User: The target is a bacterial protein designated Immunoglobulin, possibly a single domain of it.

Target sequence: MNLTRYEQETIVNYNAGEQTATLYTRDKAVMRKLDALVADFPGTYSLTNQDEVSRTYSFPKSYVSYRKPRAVSAEQRERARVRMTQINSTDNSHKKEKNTYHVE

Starting nanobody sequence: EVQLLESGGGLVQPGGSLRLSCAASGFTFSYYAMSWVRQAPGKGPEWVSGIFFDTDVDYYADSVKGRFTISRDNSKNTLYLQMNSLRAEDTAVYYCAKVKAFINGVEYVDYRGQGTLVTVSS

Modelled complex:
């Protein structure tokens, strides 16, 4: 598998009528994060499909969140409009303890 | 064609150690989660441990936590299980398995090997 960075897409899909969201990704950094969530919280996160280039996950849509930027005064917001966008840092360390699993 | 070949089983005394290996071929090993499953005589299969493609993401059945360590070497297409502090109840045929899905706490596999026998007996 040899994808360009532009081909390494991540797509989250959900709707108002269903309770679950799906996450499709071709980005291994995203896979590492979701794999850890599946491993740590197997009753909440599922790996529903995978192939040589992609994985699809399922989880409750209520866990999709839209963060506020840091709260600042109106004056600070106006002065800060031209500042560089900063991507948030990584999650905490993953736990190794897991729920009991069944094969097939 | 997917092939998984386990090795390293044998007879060992309680408290002893063994290291199992699984040679994988017929698929791009580094892209898939892998697991170990065991089956004791006269019993159904029991999931033991799993590892995602990232070697830092591994997980274990409660019965083996602290005693067994799963690992993989993607450059050699090989999955490992280090088994320490072995007990009689660990006696089983151990299978290497390629994970298909992991849904609501249940692991689904699409291929497993022929198995390697581990016997823990005094």
């Amino acid at each position: 598998m040899n994808l360009t960075r532009y081909e390494q897409e991540t797509i989250v899909n959900y709707n108002a009528g269903e309770q679950t969201a799906t996450l499709y990704t071709r980005d291994k950094a995203v896979m590492r994060k979701l794999d850890a969530l599946v491993a740590d919280f197997p009753g909440t996160y599922s790996l529903t499909n995978q192939d040589e280039v992609s994985r699809t996950y399922s989880f409750p849509k209520s866990y999709v969140s839209y963060r506020k930027p840091r709260a600042v005064s109106a004056e600070q917001r106006e002065r800060a409009r031209v500042r560089m966008t900063q991507i948030n840092s990584t999650d905490n360390s993953h736990k190794k303890e897991k729920n009991t699993y069944h094969v097939e | 064609e997917v092939q998984l070949l386990e090795s390293g089983g044998g007879l060992v005394q309680p408290g002893g150690s063994l290291r199992l290996s699984c040679a994988a071929s017929g698929f791009t090993f580094s892209y898939y989660a892998m697991s170990w499953v065991r089956q004791a005589p006269g019993k159904g299969p029991e999931w033991v441990s799993g590892i995602f493609f990232d070697t830092d993401v591994d997980y274990y059945a409660d019965s083996v936590k602290g005693r067994f360590t799963i690992s993989r070497d993607n450059s050699k297409n090989t999955l490992y299980l280090q088994m320490n502090s072995l007990r009689a109840e660990d006696t089983a045929v151990y299978y290497c398995a390629k994970v298909k899905a992991f849904i609501n706490g249940v692991e689904y596999v699409d291929y497993r090997g022929q198995g390697t026998l581990v016997t823990v007996s005094s």

Reply: All structures and outcomes discussed here are computed predictions, not laboratory measurements.

User: Numbering sequentially along each chain, what do F52Y and F53T do together in the binder's CDR2?

Reply: This mutant ranks lower than the start, which remains the running best. Originally, Phe52 rests against the target's helical Val38 and Ala39, and Phe53 against its Arg55. With a hydroxyl added to one ring and the other ring removed, there is no reliable pose, and either mutation could be responsible.

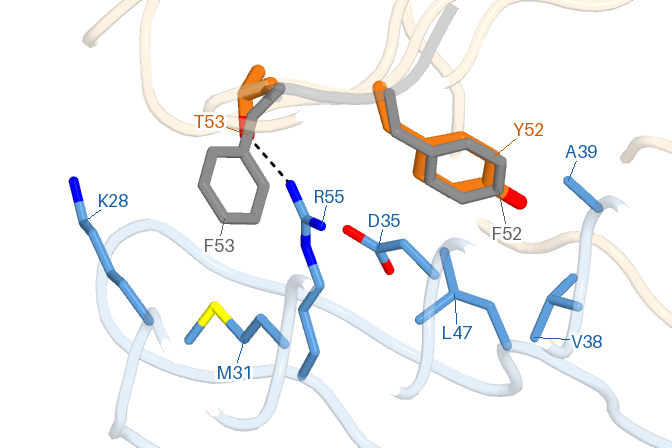
F52Y and F53T are shown with old side chains in gray, new ones in orange and target residues, including Val38, Ala39 and Arg55, in blue. These views use one predicted model apiece and draw its polar contacts as dashes; the text counts only contacts that most of the models share.

User: What about T28H in CDR1 with A101Q in CDR3?

Reply: The modelled interaction gets weaker, so neither is kept. In the start, Thr28 hydrogen-bonds to target Glu52, and Ala101 sits against target Thr48. Both replacements are bulkier and might crowd these sites, but the mutant cannot be placed confidently enough to tell.

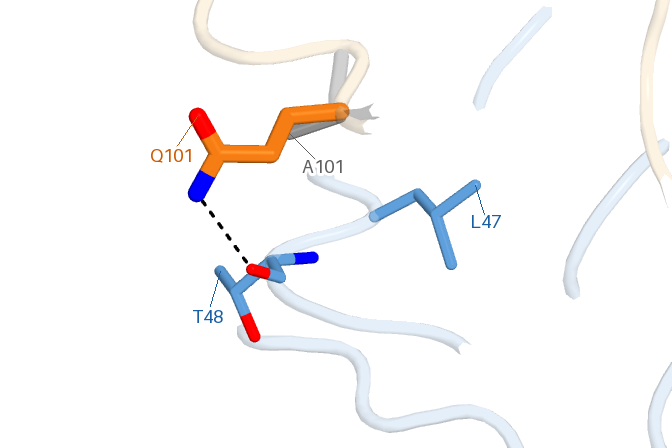
A101Q is shown beside target Leu47 and Thr48.

User: How does Y59F in CDR2 fare?

Reply: It ranks higher and becomes the running best. The ring touches target Ala39 with or without its hydroxyl. Elsewhere, binder Tyr32, Val57 and Phe102 gain packing against target Asp51, Asp35 and Leu47, respectively, while Tyr32 loses its hydrogen bond to target Glu52 and binder Phe52 leaves Ala39. A less polar ring may better suit the alanine's methyl group.

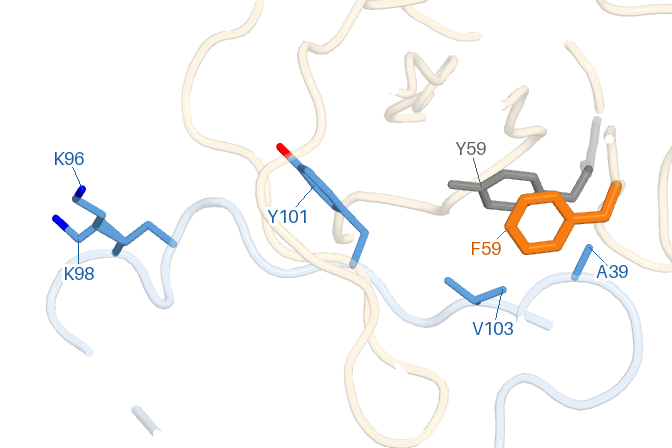
Y59F appears with target Ala39, Tyr101 and Val103.

User: With Phe59 in place, what does A33S in CDR1 do?

Reply: It is predicted to be severely damaging and is dropped. Ala33 hydrogen-bonds to target Gln50 through its backbone, whereas the mutant has no dependable pose. Serine could offer the same backbone bond, so that contact does not explain the loss.

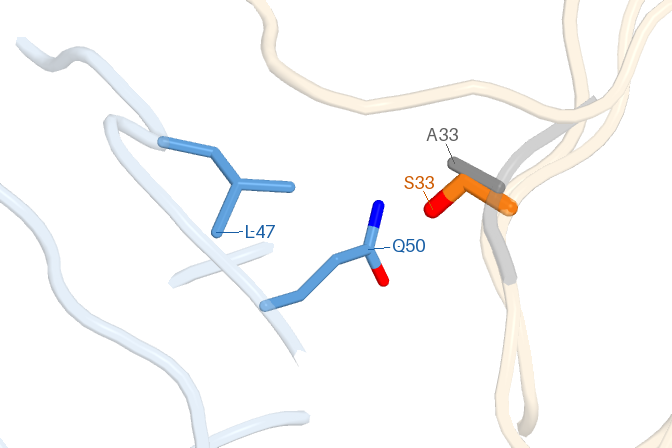
A33S is drawn near target Leu47 and Gln50.

User: And F53R in CDR2?

Reply: The mutant ranks far lower than the running best. There, Phe53 lies against target Lys28, Met31 and Arg55; with arginine, the binder's placement is uncertain. A neutral ring can pack on methionine and the hydrocarbon stems of basic residues, while another positive charge would plausibly be repelled.

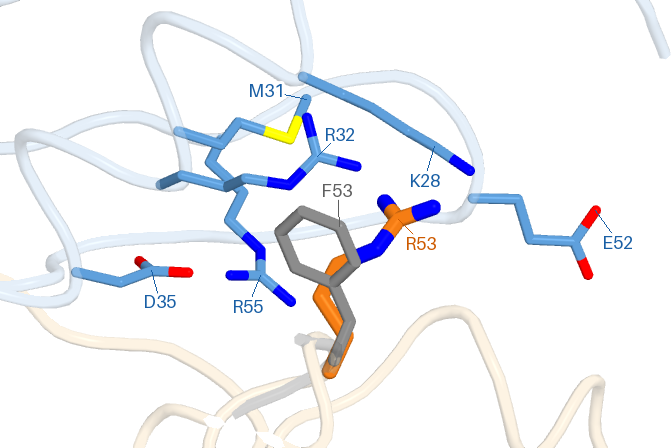
F53R is overlaid on the earlier pose, near target Lys28, Met31 and Arg55.

User: What happens with F52N in CDR2 plus I103T in CDR3?

Reply: The modelled interaction gets much weaker, and both are discarded. In the running best, Phe52 contacts target Asp35 and Val38, and Ile103 contacts target Thr48. No trustworthy pose emerges for the mutant. Both mutations trade hydrophobic surface for a smaller polar group, which may cost packing, though their effects cannot be separated.

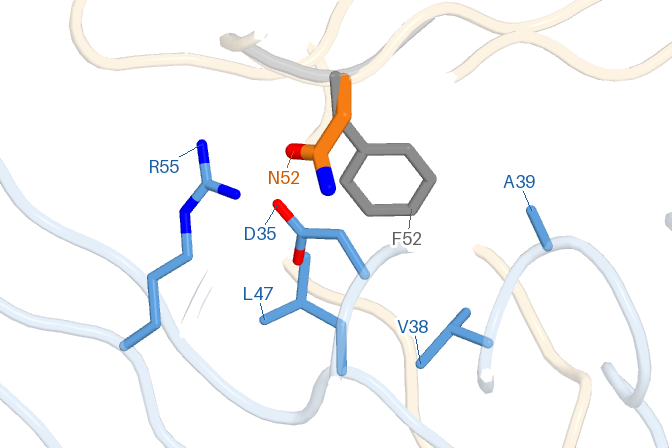
F52N is superimposed on the earlier pose beside target Asp35, Val38 and Ala39.

User: How about F102Y in CDR3?

Reply: This mutation is predicted to be advantageous and joins Y59F in the running best. Like phenylalanine, Tyr102 packs against target Val38 and Leu47 and forms a backbone-to-backbone hydrogen bond with that leucine. The pose shifts, with binder Phe52 regaining target Ala39 and binder Phe53 losing target Arg55. The hydroxyl has no evident bonding partner, so the benefit may come from that repositioning.

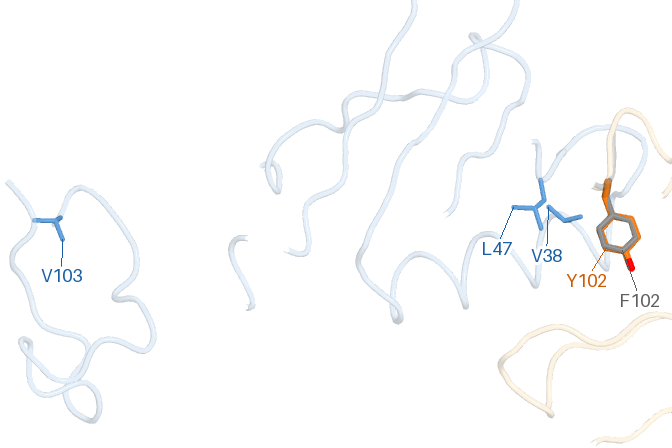
F102Y is shown with target Val38, Leu47 and Val103.

User: What does D58E in CDR2 do on that background?

Reply: It ranks far lower, so Asp58 stays. The aspartate only grazes target Ala39, and glutamate makes no consistent target contact. Binder Phe52 and Val57 lose target Ala39 and Ala36, respectively, while binder Phe53 regains target Arg55. Since the charge is unchanged, the extra length may disturb how CDR2 meets the helix, although the contacts hardly explain so large a drop.

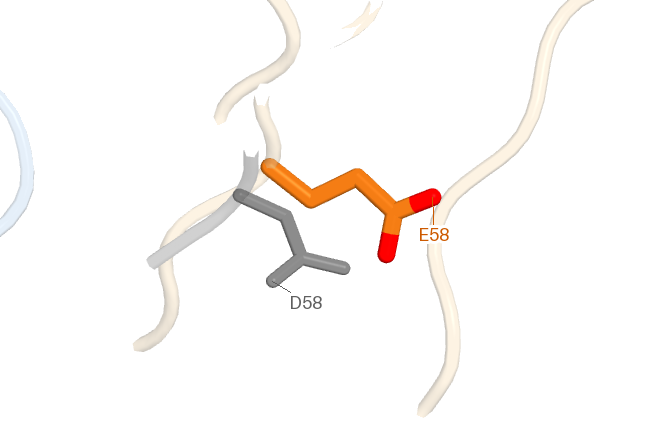
D58E is shown with no target residue close enough to draw.

User: What about F52Q alone?

Reply: The prediction is that it is highly damaging. In the running best, Phe52 spans Asp35, Val38 and Ala39 on the target helix, and the glutamine mutant has no convincing pose. A flexible amide is probably a poor substitute for a flat, nonpolar ring over valine and alanine.

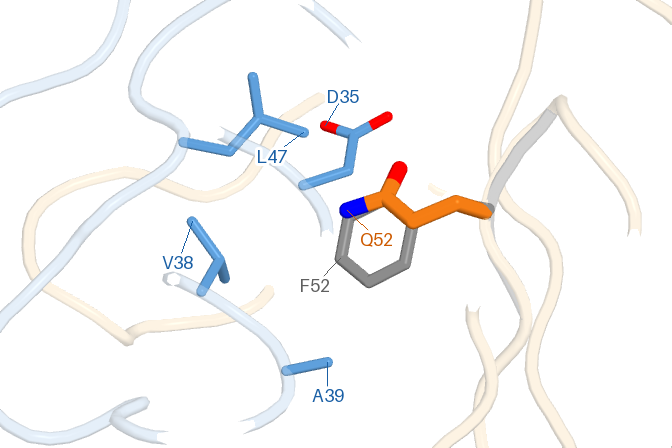
F52Q is laid onto the earlier pose near target Asp35, Val38 and Ala39.

User: And A101M in CDR3?

Reply: The modelled interaction becomes much weaker, so Ala101 is retained. Methionine still touches target Thr48, but the pose moves. Binder Tyr31, Trp47 and Phe53 pick up target Val53, Tyr101 and Arg55, respectively, and binder Phe52 loses target Ala39. The longer side chain may push the binder into a poorer fit despite the added contacts.

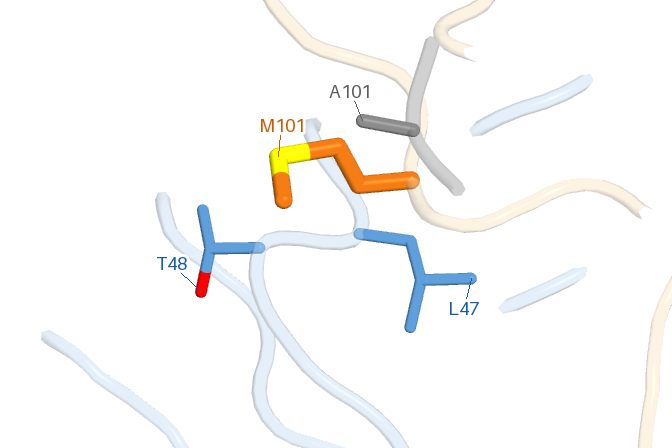
A101M appears beside target Leu47 and Thr48, with the old binder overlaid on the new pose.

User: How does F52W compare with the running best?

Reply: It ranks far lower. Phenylalanine's packing on target Asp35, Val38 and Ala39 gives way to an uncertain pose. Aromatic character alone is apparently insufficient: taken with glutamine, tryptophan suggests that this site favors both the size and the nonpolar nature of phenylalanine.

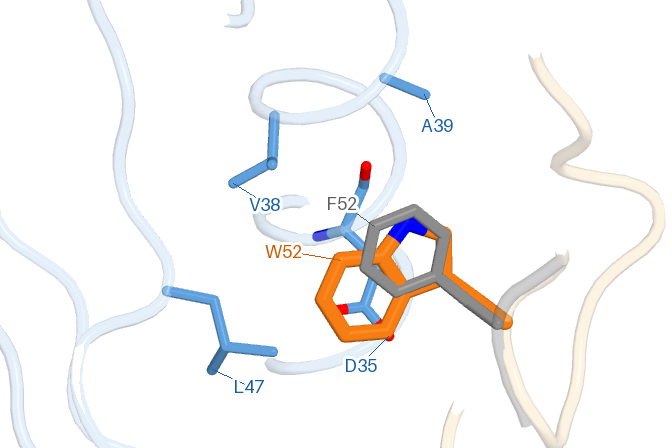
F52W is placed on the earlier pose with target Asp35, Val38 and Ala39.

User: What comes of combining F53T and F59Y in CDR2?

Reply: The pair is predicted to be very damaging and is not kept. In the running best, Phe53 lies on target Lys28, Met31 and Arg32, and Phe59 on target Ala39. The mutant's contacts cannot be assigned reliably. Threonine would probably cover less of the helix, but the restored hydroxyl at position 59 could also matter.

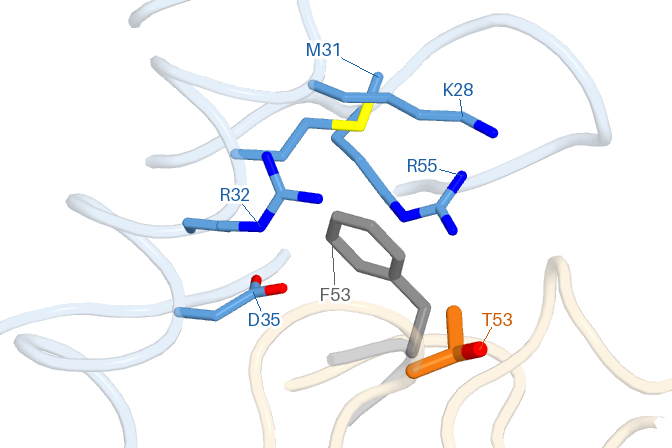
F53T is overlaid on the earlier pose beside target Lys28, Met31 and Arg32.

User: What does Y32N in CDR1 do?

Reply: It ranks lower, and Tyr32 stays. Tyrosine packs along target Gln50, Asp51 and Glu52 and hydrogen-bonds to the Glu52 backbone, whereas asparagine just brushes Gln50. In the shifted pose, binder Ala33 and Glu107 gain backbone hydrogen bonds to target Gln50 and His102, respectively, and binder Phe53 meets target Arg55. These apparently fail to make up for the ring's reach.

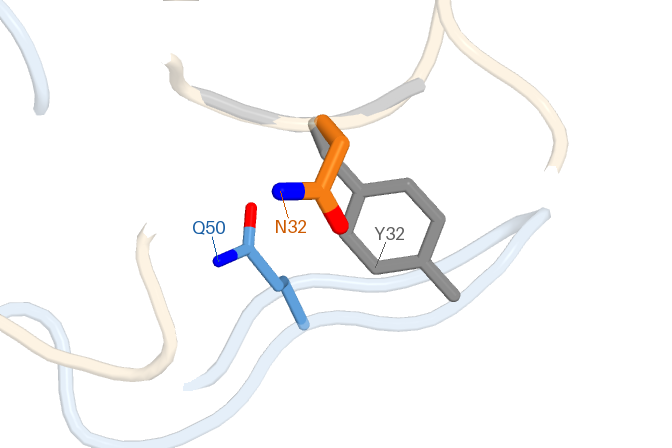
Y32N is shown near target Gln50, with the old binder laid onto the new pose.

User: And F59Y by itself?

Reply: The modelled interaction gets much weaker, so Phe59 remains. Its contact with target Ala39 is replaced by a pose too uncertain to interpret. This agrees with the earlier preference for phenylalanine, and it means the drop with F53T and F59Y together cannot be pinned on threonine.

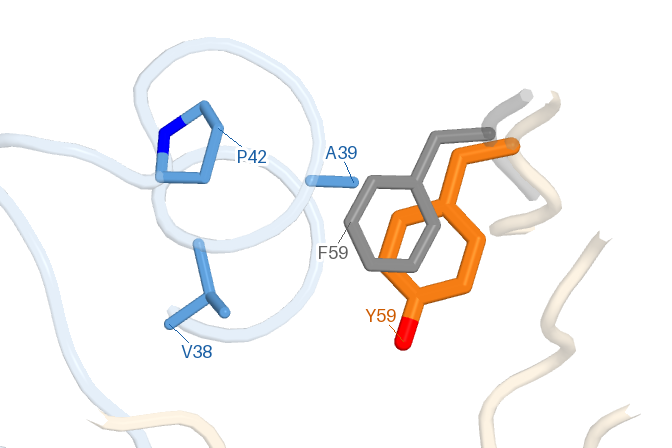
F59Y is drawn with target Val38, Ala39 and Pro42.

User: What about N104I with G105V in CDR3?

Reply: This mutant ranks far below the running best. Before the change, the backbone of Asn104 hydrogen-bonds to target Ser46, and that of Gly105 to the backbone of target Pro42. Afterwards, no pose is well supported. Beta-branched residues may prevent the loop shape these bonds need, though neither mutation is tested alone.

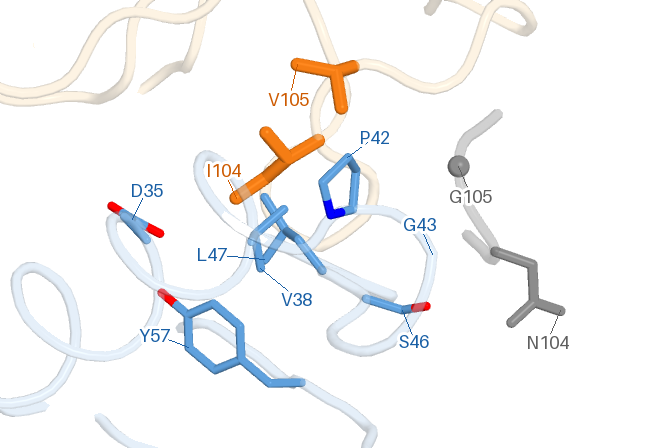
N104I and G105V are set on the earlier pose near target Pro42, Gly43 and Ser46.

User: How does D54Q in CDR2 turn out?

Reply: It is predicted to be strongly damaging and is left out. Asp54 both packs against target Arg32 and forms a salt bridge with it. Neutral glutamine keeps the packing but loses the bridge, which points to the negative charge as the important feature.

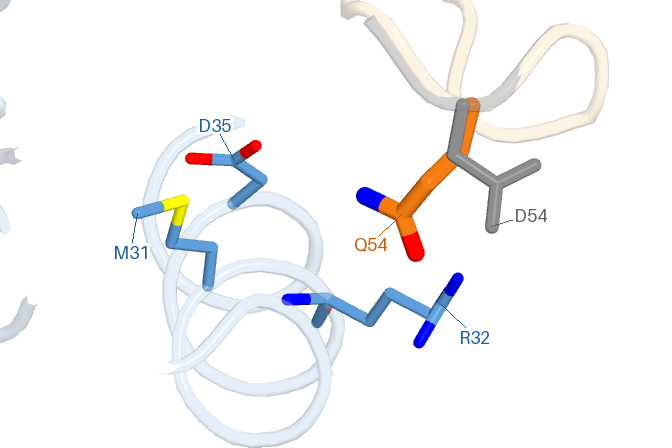
D54Q appears with target Met31, Arg32 and Asp35, with the old binder superimposed on the new pose.

User: What do T28S in CDR1 and V57I in CDR2 do together?

Reply: The modelled interaction gets stronger, making this the running best. Ser28 keeps threonine's hydrogen bond to target Glu52 and also packs against that residue. Ile57 keeps valine's contacts with target Asp35 and Ala36 and reaches Arg32 too, plausibly through its extra carbon. Either mutation or both could supply the gain.

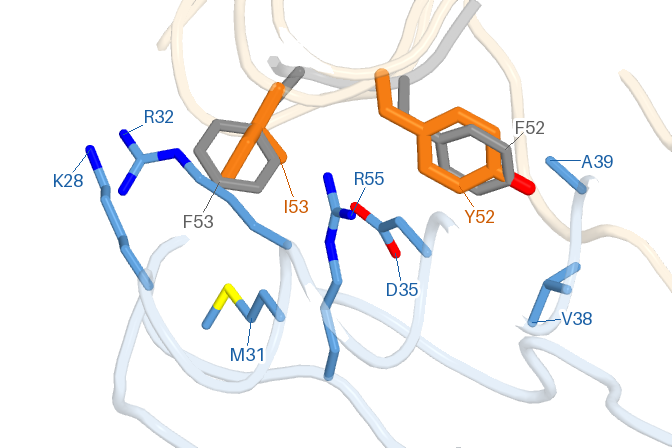
F53I and F52Y are shown with target Met31, Arg32, Val38 and Ala39.

User: That leaves the order unclear for F52Y with F53I, which is tried after D54Q and before T28S and V57I. How does that CDR2 pair compare with the running best at that point?

Reply: It ranks far lower, so neither mutation is carried forward. Binder Phe52 covers target Asp35, Val38 and Ala39, and binder Phe53 covers target Lys28, Met31 and Arg32, while the mutant has no credible pose. Altering both rings may disrupt this packing along the helix, but their shares are unknown. T28S and V57I are therefore added with both phenylalanines intact.

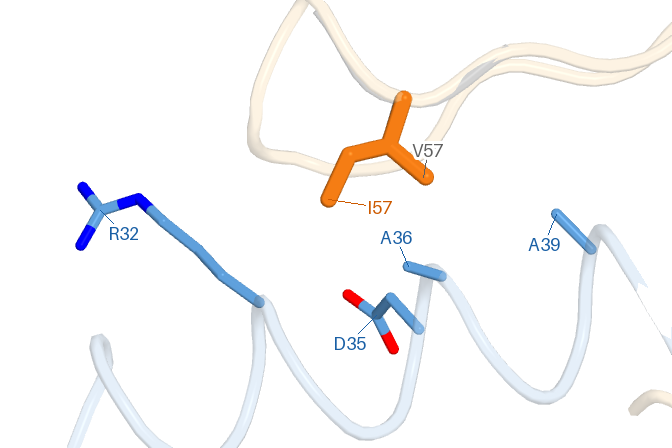
V57I is shown with target Arg32, Asp35 and Ala36, with the old binder overlaid on the new pose.

User: Which design is best overall, and what does this target want from a binder?

Reply: The best carries T28S, V57I, Y59F and F102Y. It ranks far higher than the start, and its interface is predicted with confidence.

Final sequence: EVQLLESGGGLVQPGGSLRLSCAASGFSFSYYAMSWVRQAPGKGPEWVSGIFFDTDIDFYADSVKGRFTISRDNSKNTLYLQMNSLRAEDTAVYYCAKVKAYINGVEYVDYRGQGTLVTVSS

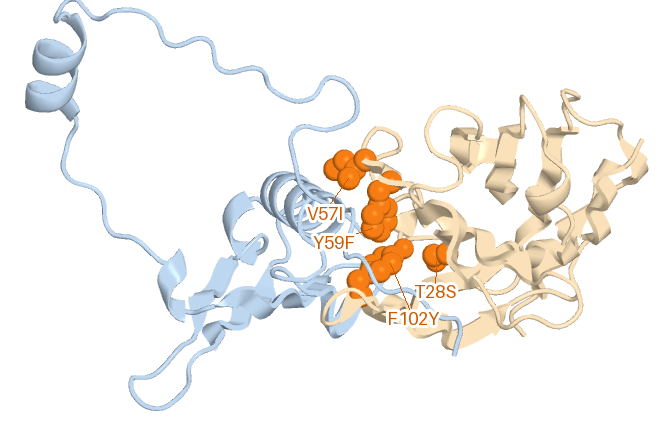
The whole complex shows the target in pale blue and the binder in pale orange, with side chains that differ from the start as orange spheres.

The predictions favor a largely nonpolar CDR2 along the target helix from Lys28 to Ala39, with phenylalanines at binder positions 52, 53 and 59, an aliphatic residue at 57, and Asp54 pairing with target Arg32. In CDR1, they favor a small hydroxyl-bearing residue at 28 facing target Glu52, tyrosine at 32 along target Gln50 to Glu52, and alanine at 33. In CDR3, they favor a small Ala101 against target Thr48, Tyr102 over target Val38 and Leu47, and Asn104 and Gly105 for backbone bonding.

They argue against resizing Phe52 or making it polar, placing a positive charge at 53, neutralizing Asp54, adding a hydroxyl at 33 or 59, shrinking Tyr32, enlarging Ala101, or putting branched residues at both 104 and 105. Even lengthening binder Asp58, which scarcely meets the target, is predicted to be costly.